Nanobody substitutions at the Cas6/Cmx6 interface

Target sequence: MTVGAAADSEYVDLAFALTGEPLPHDHSLALWDALVQAAPALAEDDSLAVLPVRAASAGEGRLVLQRHSRLLLRLAATQVDALLALCGRQIEIAGARVSLGDAKTRPLAHHATLYAHRVAAEQDDEAAFVRQATRDLERLGMRAEFIVGKRTLTRGPQGPLAGFSLMLADLAPRQSLALQASGLGAHRRLGFGIFVGHK

Starting nanobody (VHH) sequence: QVQLVESGGGVVQPGRSLRLSCAASGFYRHVDLMGWYRQAPGKQRELVASITRLRGKTNYADSVKGRFTISRDNSKNTMYLQMNSLKPEDTAVYYCATKTLESDEGFDYWGQGTQVTVSS

Predicted starting complex, target first:
Amino acid sequence: MTVGAAADSEYVDLAFALTGEPLPHDHSLALWDALVQAAPALAEDDSLAVLPVRAASAGEGRLVLQRHSRLLLRLAATQVDALLALCGRQIEIAGARVSLGDAKTRPLAHHATLYAHRVAAEQDDEAAFVRQATRDLERLGMRAEFIVGKRTLTRGPQGPLAGFSLMLADLAPRQSLALQASGLGAHRRLGFGIFVGHK
Amino acid sequence: QVQLVESGGGVVQPGRSLRLSCAASGFYRHVDLMGWYRQAPGKQRELVASITRLRGKTNYADSVKGRFTISRDNSKNTMYLQMNSLKPEDTAVYYCATKTLESDEGFDYWGQGTQVTVSS
């Protein structure tokens, strides 16, 4: 078998058009549950990342889906075809009915500056998180400096999950793509450790 | 928790130079953007210069381009403003300020200010 001849290391974002009822701001656990219910094979892919839905805030705790709202899944390019069955499906996220429309693949671009809204913290302590982030980046061969941002609590299957936002700058193209593909820390299916371009 | 302390202000004659320093304590690792603002009596506070902590990318108000230089030393948690060719119009209280990563509307933390007076 020819291992890795295709895009084994190539990751993309698969973007579904997303319409429907407003979502709670903290929707990632419910979203993951709904996706697994619609496509149970997702539960077997530990490398899949599910980006939190970004949409207009309509006051505390609510996100209103707009015409350009998307559900983005980050995954190996070879796995995209298995998820196209989600096109056209209606799913329920924390009681909100939403519809998935057409999907488009978006290649990852290198960015010298990357930002994750939250990276899962092994300990809910900023000093411990800094040591964790340093260790994990070194394991990826990276010594980039970073900015630690806001601490958040997000719903998890075993109770609240702590995370900190994280920004890295001055990344070489290979480092940028590697970090976007692998992410950092646990719970990428719940929106943790997923890096996007930042100014 | 970030504390900012300015130094280096004073009274100088037109055409001379001053160097302002801003020492940060506390959570410098949270700082995304650093800057100098100034406020003359009766006027609105205005941005003079800014610099990003990680990449050192600078921005300057048109009125100071070519005369002022902002810099930082991340090993000392310190930002500097080198002010050359000073004019009476530069007379103001100068504030250092920082913006943390998720600040929505601008700079989160401010120093107490240091007076710069340019007069003959």

The target was the type I-MYXAN CRISPR-associated protein Cas6/Cmx6 from unclassified Betaproteobacteria. The site centered on its Ile147 to Lys150 strand and the strand residues Tyr115, Ser165, Met167 and Leu168. Target loops supplied Glu145, Phe146, Ala169 and Asp170, and Glu126 and Val130 were helical. The starting binder met this surface through Arg29, His30 and Asp32 in CDR1, Arg53, Leu54 and Arg55 in CDR2, and Leu101 and Glu102 in CDR3. Numbering is sequential along each chain.

All structures and binding outcomes here came from computational prediction, not measurement. Each step modified the best design so far, the incumbent, and was compared with it.

Step 1, L101W, was predicted to bind far worse and was discarded. The binder's Leu101 had rested in a largely hydrophobic patch formed by target Tyr115, Ile147, Gly149 and Met167. With tryptophan there, the complex could not be modelled reliably. The rigid indole may have been a poor match for a surface that accommodated leucine's branched side chain.

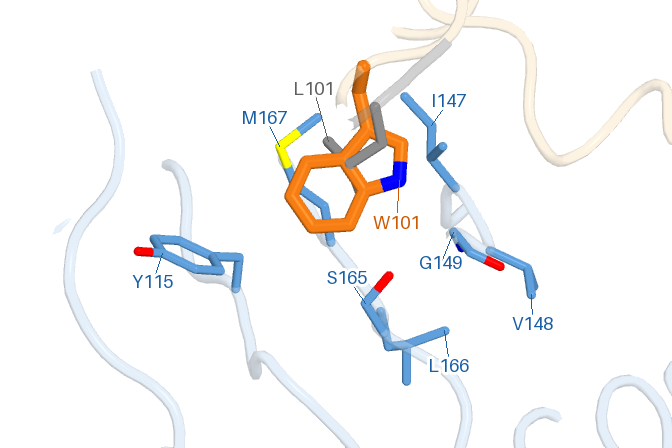
L101W near target Tyr115, Ile147, Gly149 and Met167, with the old side chain in gray, the new one in orange and target residues in blue. Only one of the repeated predictions is pictured each time, with dashes for its possible hydrogen bonds; the description keeps to bonds found in a majority of the models.

Step 2 combined L54W with L101F, and predicted affinity decreased sharply. In the incumbent, Leu54 of CDR2 lay against target Glu145, Phe146, Ile147 and Ala169. Exchanging both binder leucines for aromatic residues left no dependable binding geometry. Crowding was a plausible cause, but this step could not assign it to either position, and neither substitution was kept.

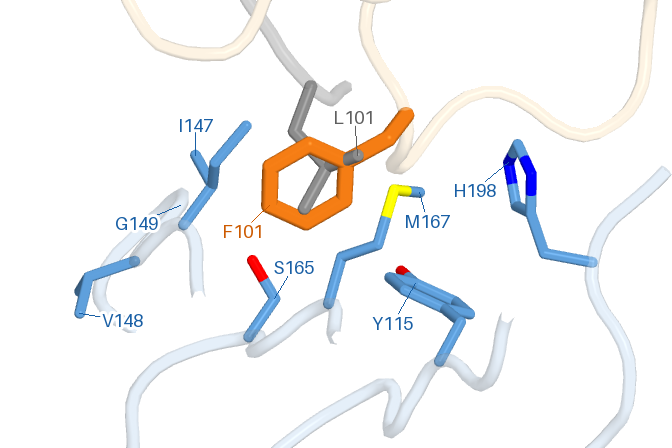
L101F among target Tyr115, Ile147, Met167 and His198.

In step 3, E102D was computed to be favorable and entered the incumbent. The binder's Glu102 had hydrogen-bonded to target Tyr115, Ser165 and the backbone of Lys150. Asp102 preserved those bonds, added one from its own backbone to Lys150, and traded contact with Gly149 for packing against Tyr115. Elsewhere, binder Arg29 gained a salt bridge to target Glu126, and binder Arg55 a hydrogen bond to target Thr113. Being a methylene shorter, aspartate may have drawn CDR3 closer to the strand while satisfying the same partners.

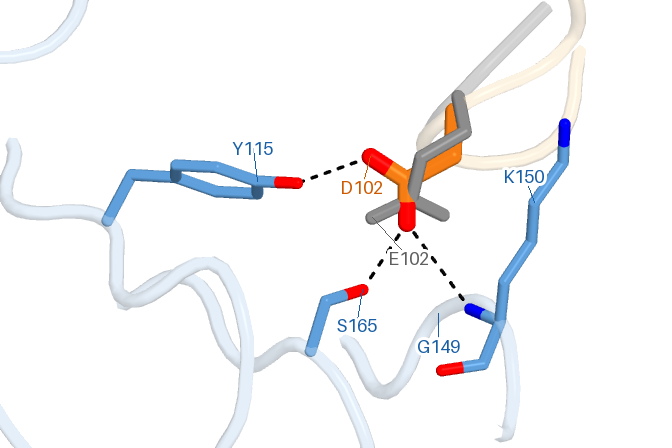
E102D beside target Tyr115, Gly149, Lys150 and Ser165.

Step 4 tested L54W alone, which was computed to be strongly unfavorable. The variant had no trustworthy placement on the target, so the binder kept Leu54. Its seat between target residues 145 to 147 and Ala169 probably lacked room for an indole. This substitution could have accounted for the loss in step 2, leaving the separate effect of L101F unknown.

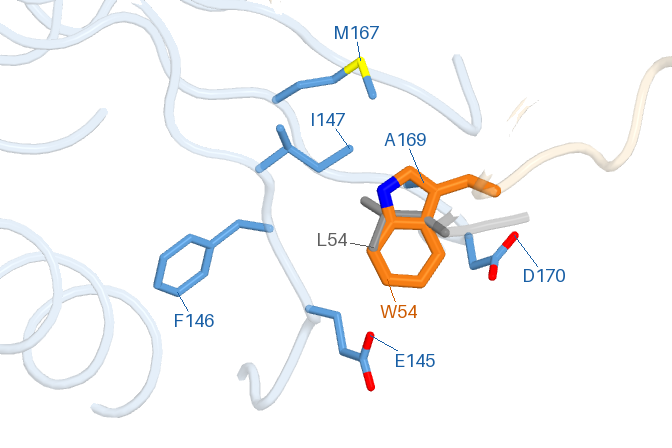
L54W with target Glu145, Phe146, Ile147 and Ala169.

With R29I in step 5, predicted affinity increased, and the variant became the incumbent. The binder's Arg29 had touched target Val130 and paired with Glu126. Ile29 gave up these contacts and settled against target Phe146 and Val148, keeping the main-chain hydrogen bond with Val148. Binder His30 also gained a hydrogen bond to the Val148 backbone, binder Leu54 reached target Leu168, and framework Asn74 hydrogen-bonded to target Glu145. A hydrophobic, beta-branched residue may have steadied the pairing with the target strand enough to outweigh the lost salt bridge.

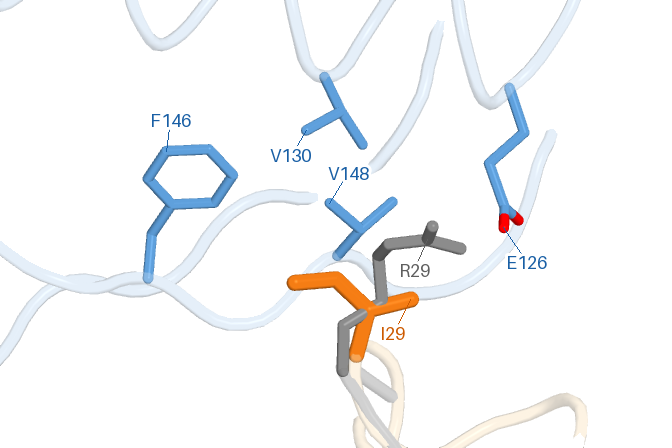
R29I near target Glu126, Val130, Phe146 and Val148.

Step 6 paired D32Y with R53L, giving a variant predicted to bind much worse. Binder Asp32 had contacted target Ile147, while binder Arg53 had donated a hydrogen bond to the backbone of target Phe146. No reliable complex emerged, and the pair was dropped. A leucine side chain cannot make that bond, and tyrosine may have been too bulky beside Ile147, but their effects were not separated.

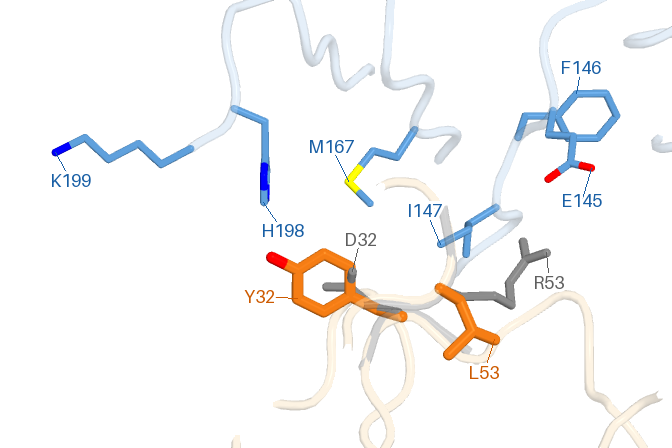
D32Y and R53L with target Glu145, Phe146, Ile147 and Met167.

Step 7, R55T, left predicted affinity essentially unchanged, and the incumbent stood. The binder's Arg55 had leaned on target Ala169, whereas Thr55 contacted the neighboring Asp170. This CDR2 position apparently required neither a long side chain nor a positive charge.

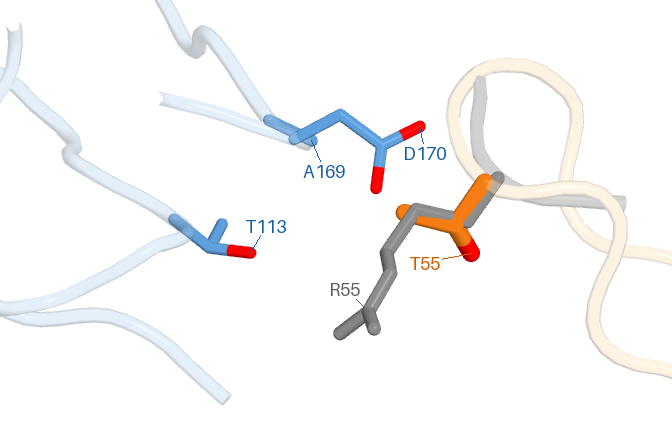
R55T beside target Thr113, Ala169 and Asp170.

In step 8, L101N was computed to be highly unfavorable and was set aside. The binder's Leu101 had covered target Tyr115, Ile147, Gly149 and Met167, whereas the asparagine variant could not be placed with any certainty. Asparagine is close to leucine in size, which suggested that this patch needed a nonpolar partner as well as a suitable shape.

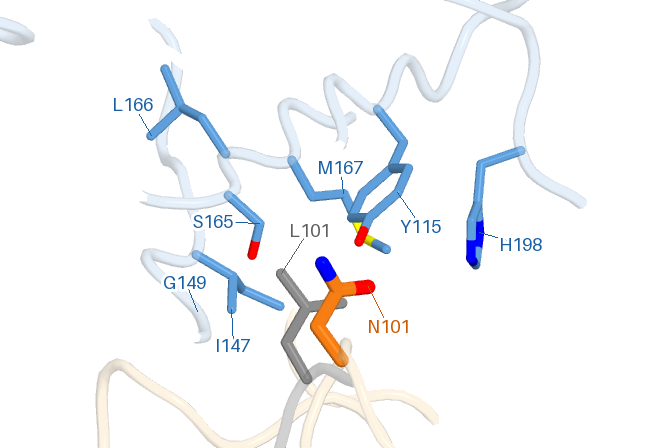
L101N among target Tyr115, Ile147, Gly149 and Met167.

Step 9 combined T52E with R55T and was predicted to bind better, so both substitutions were carried forward. Binder Thr55 again shifted the contact from target Ala169 to Asp170. Binder position 52, also in CDR2, made no persistent target contact as either threonine or glutamate. Because R55T alone had been neutral on the same incumbent, the gain pointed to Glu52, at least in the company of Thr55. The contacts did not explain it, although an effect on the loop's shape or charge was possible.

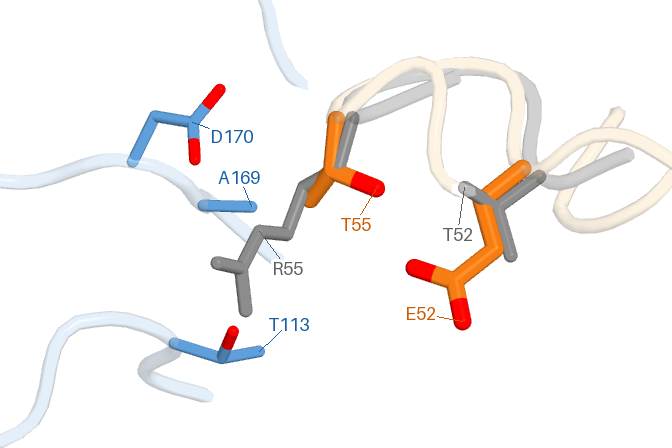
R55T and T52E with target Thr113, Ala169 and Asp170.

Step 10 introduced R53Y and D102W, and predicted affinity decreased steeply. In the incumbent, Arg53 now formed a salt bridge with target Glu145 alongside its bond to the Phe146 backbone, while Asp102 hydrogen-bonded to target Tyr115, Ser165 and Lys150. The variant yielded no credible complex and was rejected. Large aromatic rings probably could not reproduce these polar networks, though either substitution might have caused the loss.

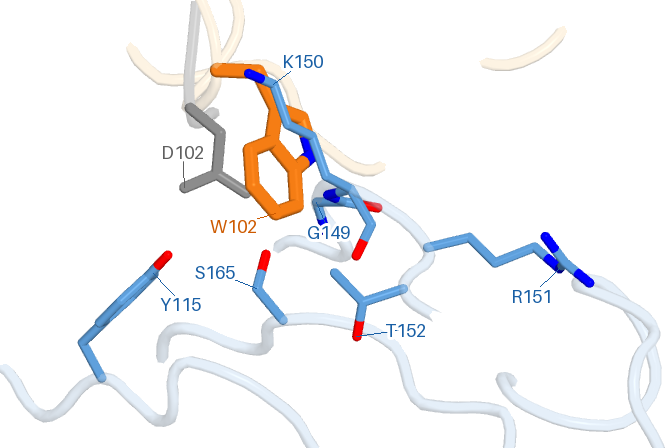
D102W laid onto the earlier design's pose, near target Tyr115, Lys150, Arg151 and Ser165.

L101Y, in step 11, was predicted to bind far worse, so the binder retained Leu101. Tyr101 still touched target Tyr115, Ile147 and Met167, and it gained packing and a hydrogen bond with His198, but it no longer met Gly149. Binder Asp102 lost its bond to Tyr115 and the one from its own backbone to Lys150. Binder Asn74 lost its bond to target Glu145, while binder His30 added packing against target Glu126. The longer ring seemed to win its new contact at the expense of the neighboring network.

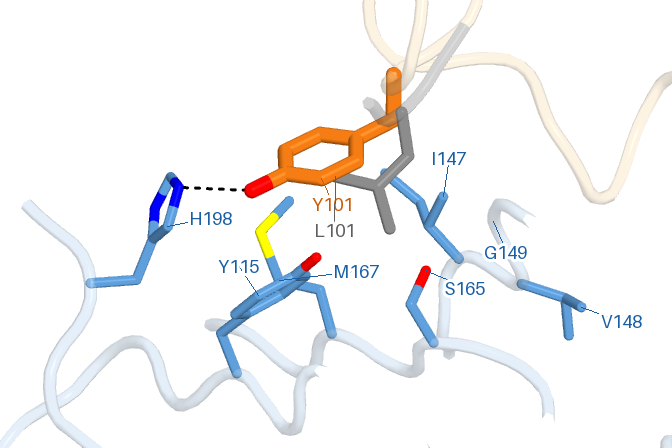
L101Y with target Tyr115, Ile147, Met167 and His198.

Step 12 paired D32S with R53Q, a combination computed to be strongly unfavorable and not retained. Binder Ser32 only grazed target Ile147 and Met167, where Asp32 had rested against Ile147. Binder Gln53 lay against Ile147 but lacked arginine's salt bridge to Glu145 and its bond to the Phe146 backbone. Binder His30 lost its hold on target Val148 while gaining packing against Glu126, and binder Asn74 lost its bond to Glu145. Shortening and neutralizing both side chains may have loosened CDR1 and CDR2 together, with each one's share unresolved.

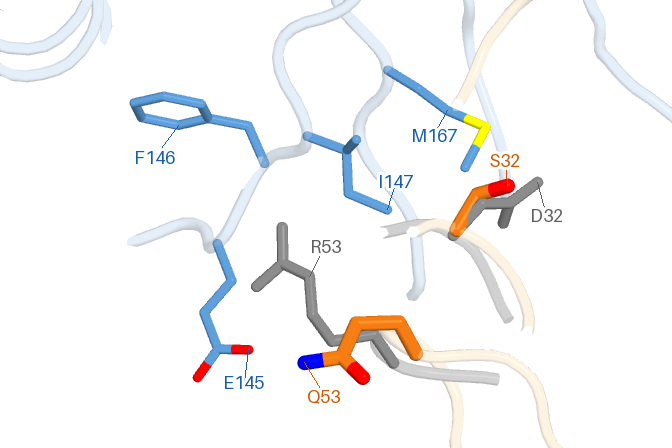
R53Q and D32S near target Glu145, Phe146, Ile147 and Met167.

With H30F in step 13, predicted affinity decreased, and the incumbent stayed. The binder's His30 had hydrogen-bonded to target Glu126 and the backbone of Val148. Phe30 touched both residues but bonded to neither. A ring evidently fitted there, so the loss probably reflected the missing imidazole nitrogens.

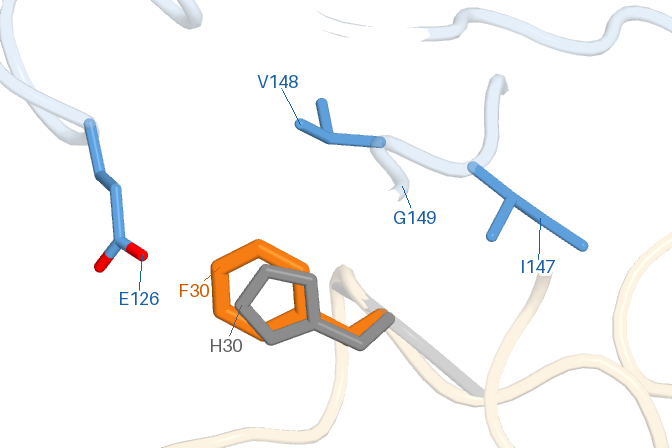
H30F beside target Glu126, Ile147, Val148 and Gly149.

Step 14, L101S, was predicted to bind much worse and was dropped. No dependable arrangement of the two proteins was found. Small, polar serine presumably could not replace the binder leucine's packing against target Tyr115, Ile147, Gly149 and Met167.

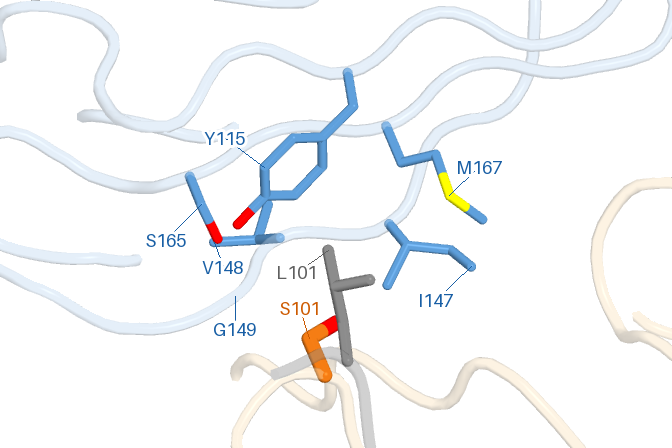
L101S laid onto the earlier design's pose, among target Tyr115, Ile147, Gly149 and Met167.

Step 15 combined I29T with T55G and was computed to be highly unfavorable, so neither was kept. Binder Thr29 only brushed target Glu126, Ile147 and Val148, without isoleucine's packing against Phe146 or its main-chain bond to Val148. Binder Gly55 retained little of threonine's contact with target Asp170. Binder His30 lost its bond to the Val148 backbone while gaining packing against Glu126, and binder Arg53 lost its links to Glu145 and Phe146. Reduced hydrophobicity at position 29, added flexibility at 55, or both may have been responsible.

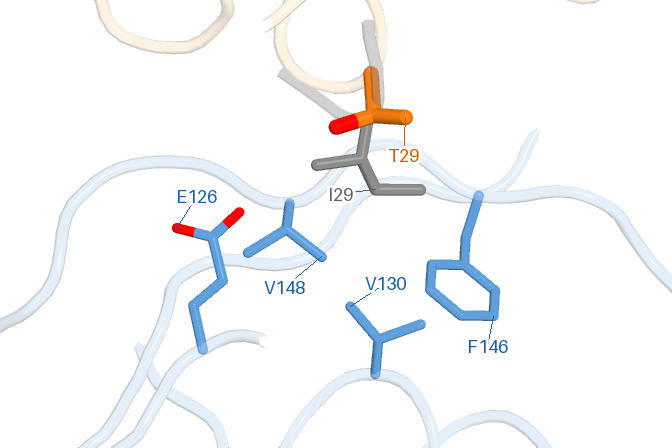
I29T near target Glu126, Val130, Phe146 and Val148.

The best design overall was the incumbent from step 9, carrying R29I, T52E, R55T and E102D. It was predicted to bind far better than the start, and its interface was modelled with confidence.

Final nanobody sequence: QVQLVESGGGVVQPGRSLRLSCAASGFYIHVDLMGWYRQAPGKQRELVASIERLTGKTNYADSVKGRFTISRDNSKNTMYLQMNSLKPEDTAVYYCATKTLDSDEGFDYWGQGTQVTVSS

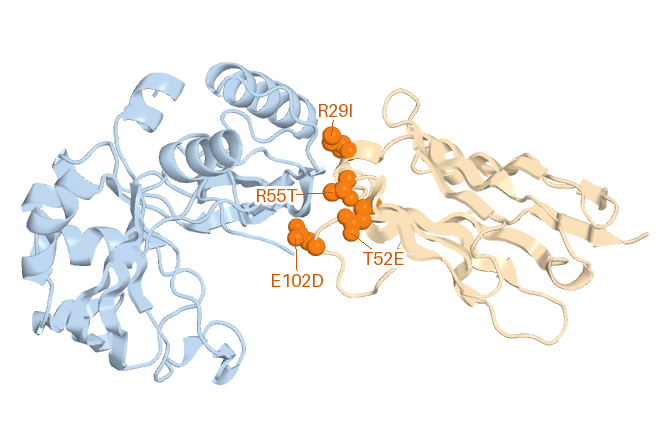
The whole final complex, with the target in pale blue, the binder in pale orange and the side chains that differ from the start as orange spheres.

The predictions favored a binder that covered the target's Phe146 to Lys150 stretch with aliphatic side chains and flanked it with hydrogen bonds. Binder Ile29, Leu54 and Leu101 supplied the packing, with Ile29 also pairing its backbone with target Val148. The preferred polar residues were histidine at binder position 30 for target Glu126 and Val148, arginine at 53 for Glu145 and Phe146, and the short aspartate at 102 for Tyr115, Ser165 and Lys150. Binder Asp32 and Asn74 added contacts whose value was never isolated, and Glu52 with Thr55 was favored for reasons the contacts did not reveal.

The predictions argued against tryptophan at binder position 54, phenylalanine at 30, and either bulky aromatic or small polar residues at 101. They also disfavored every pair that removed Arg53, and threonine at 29 together with glycine at 55.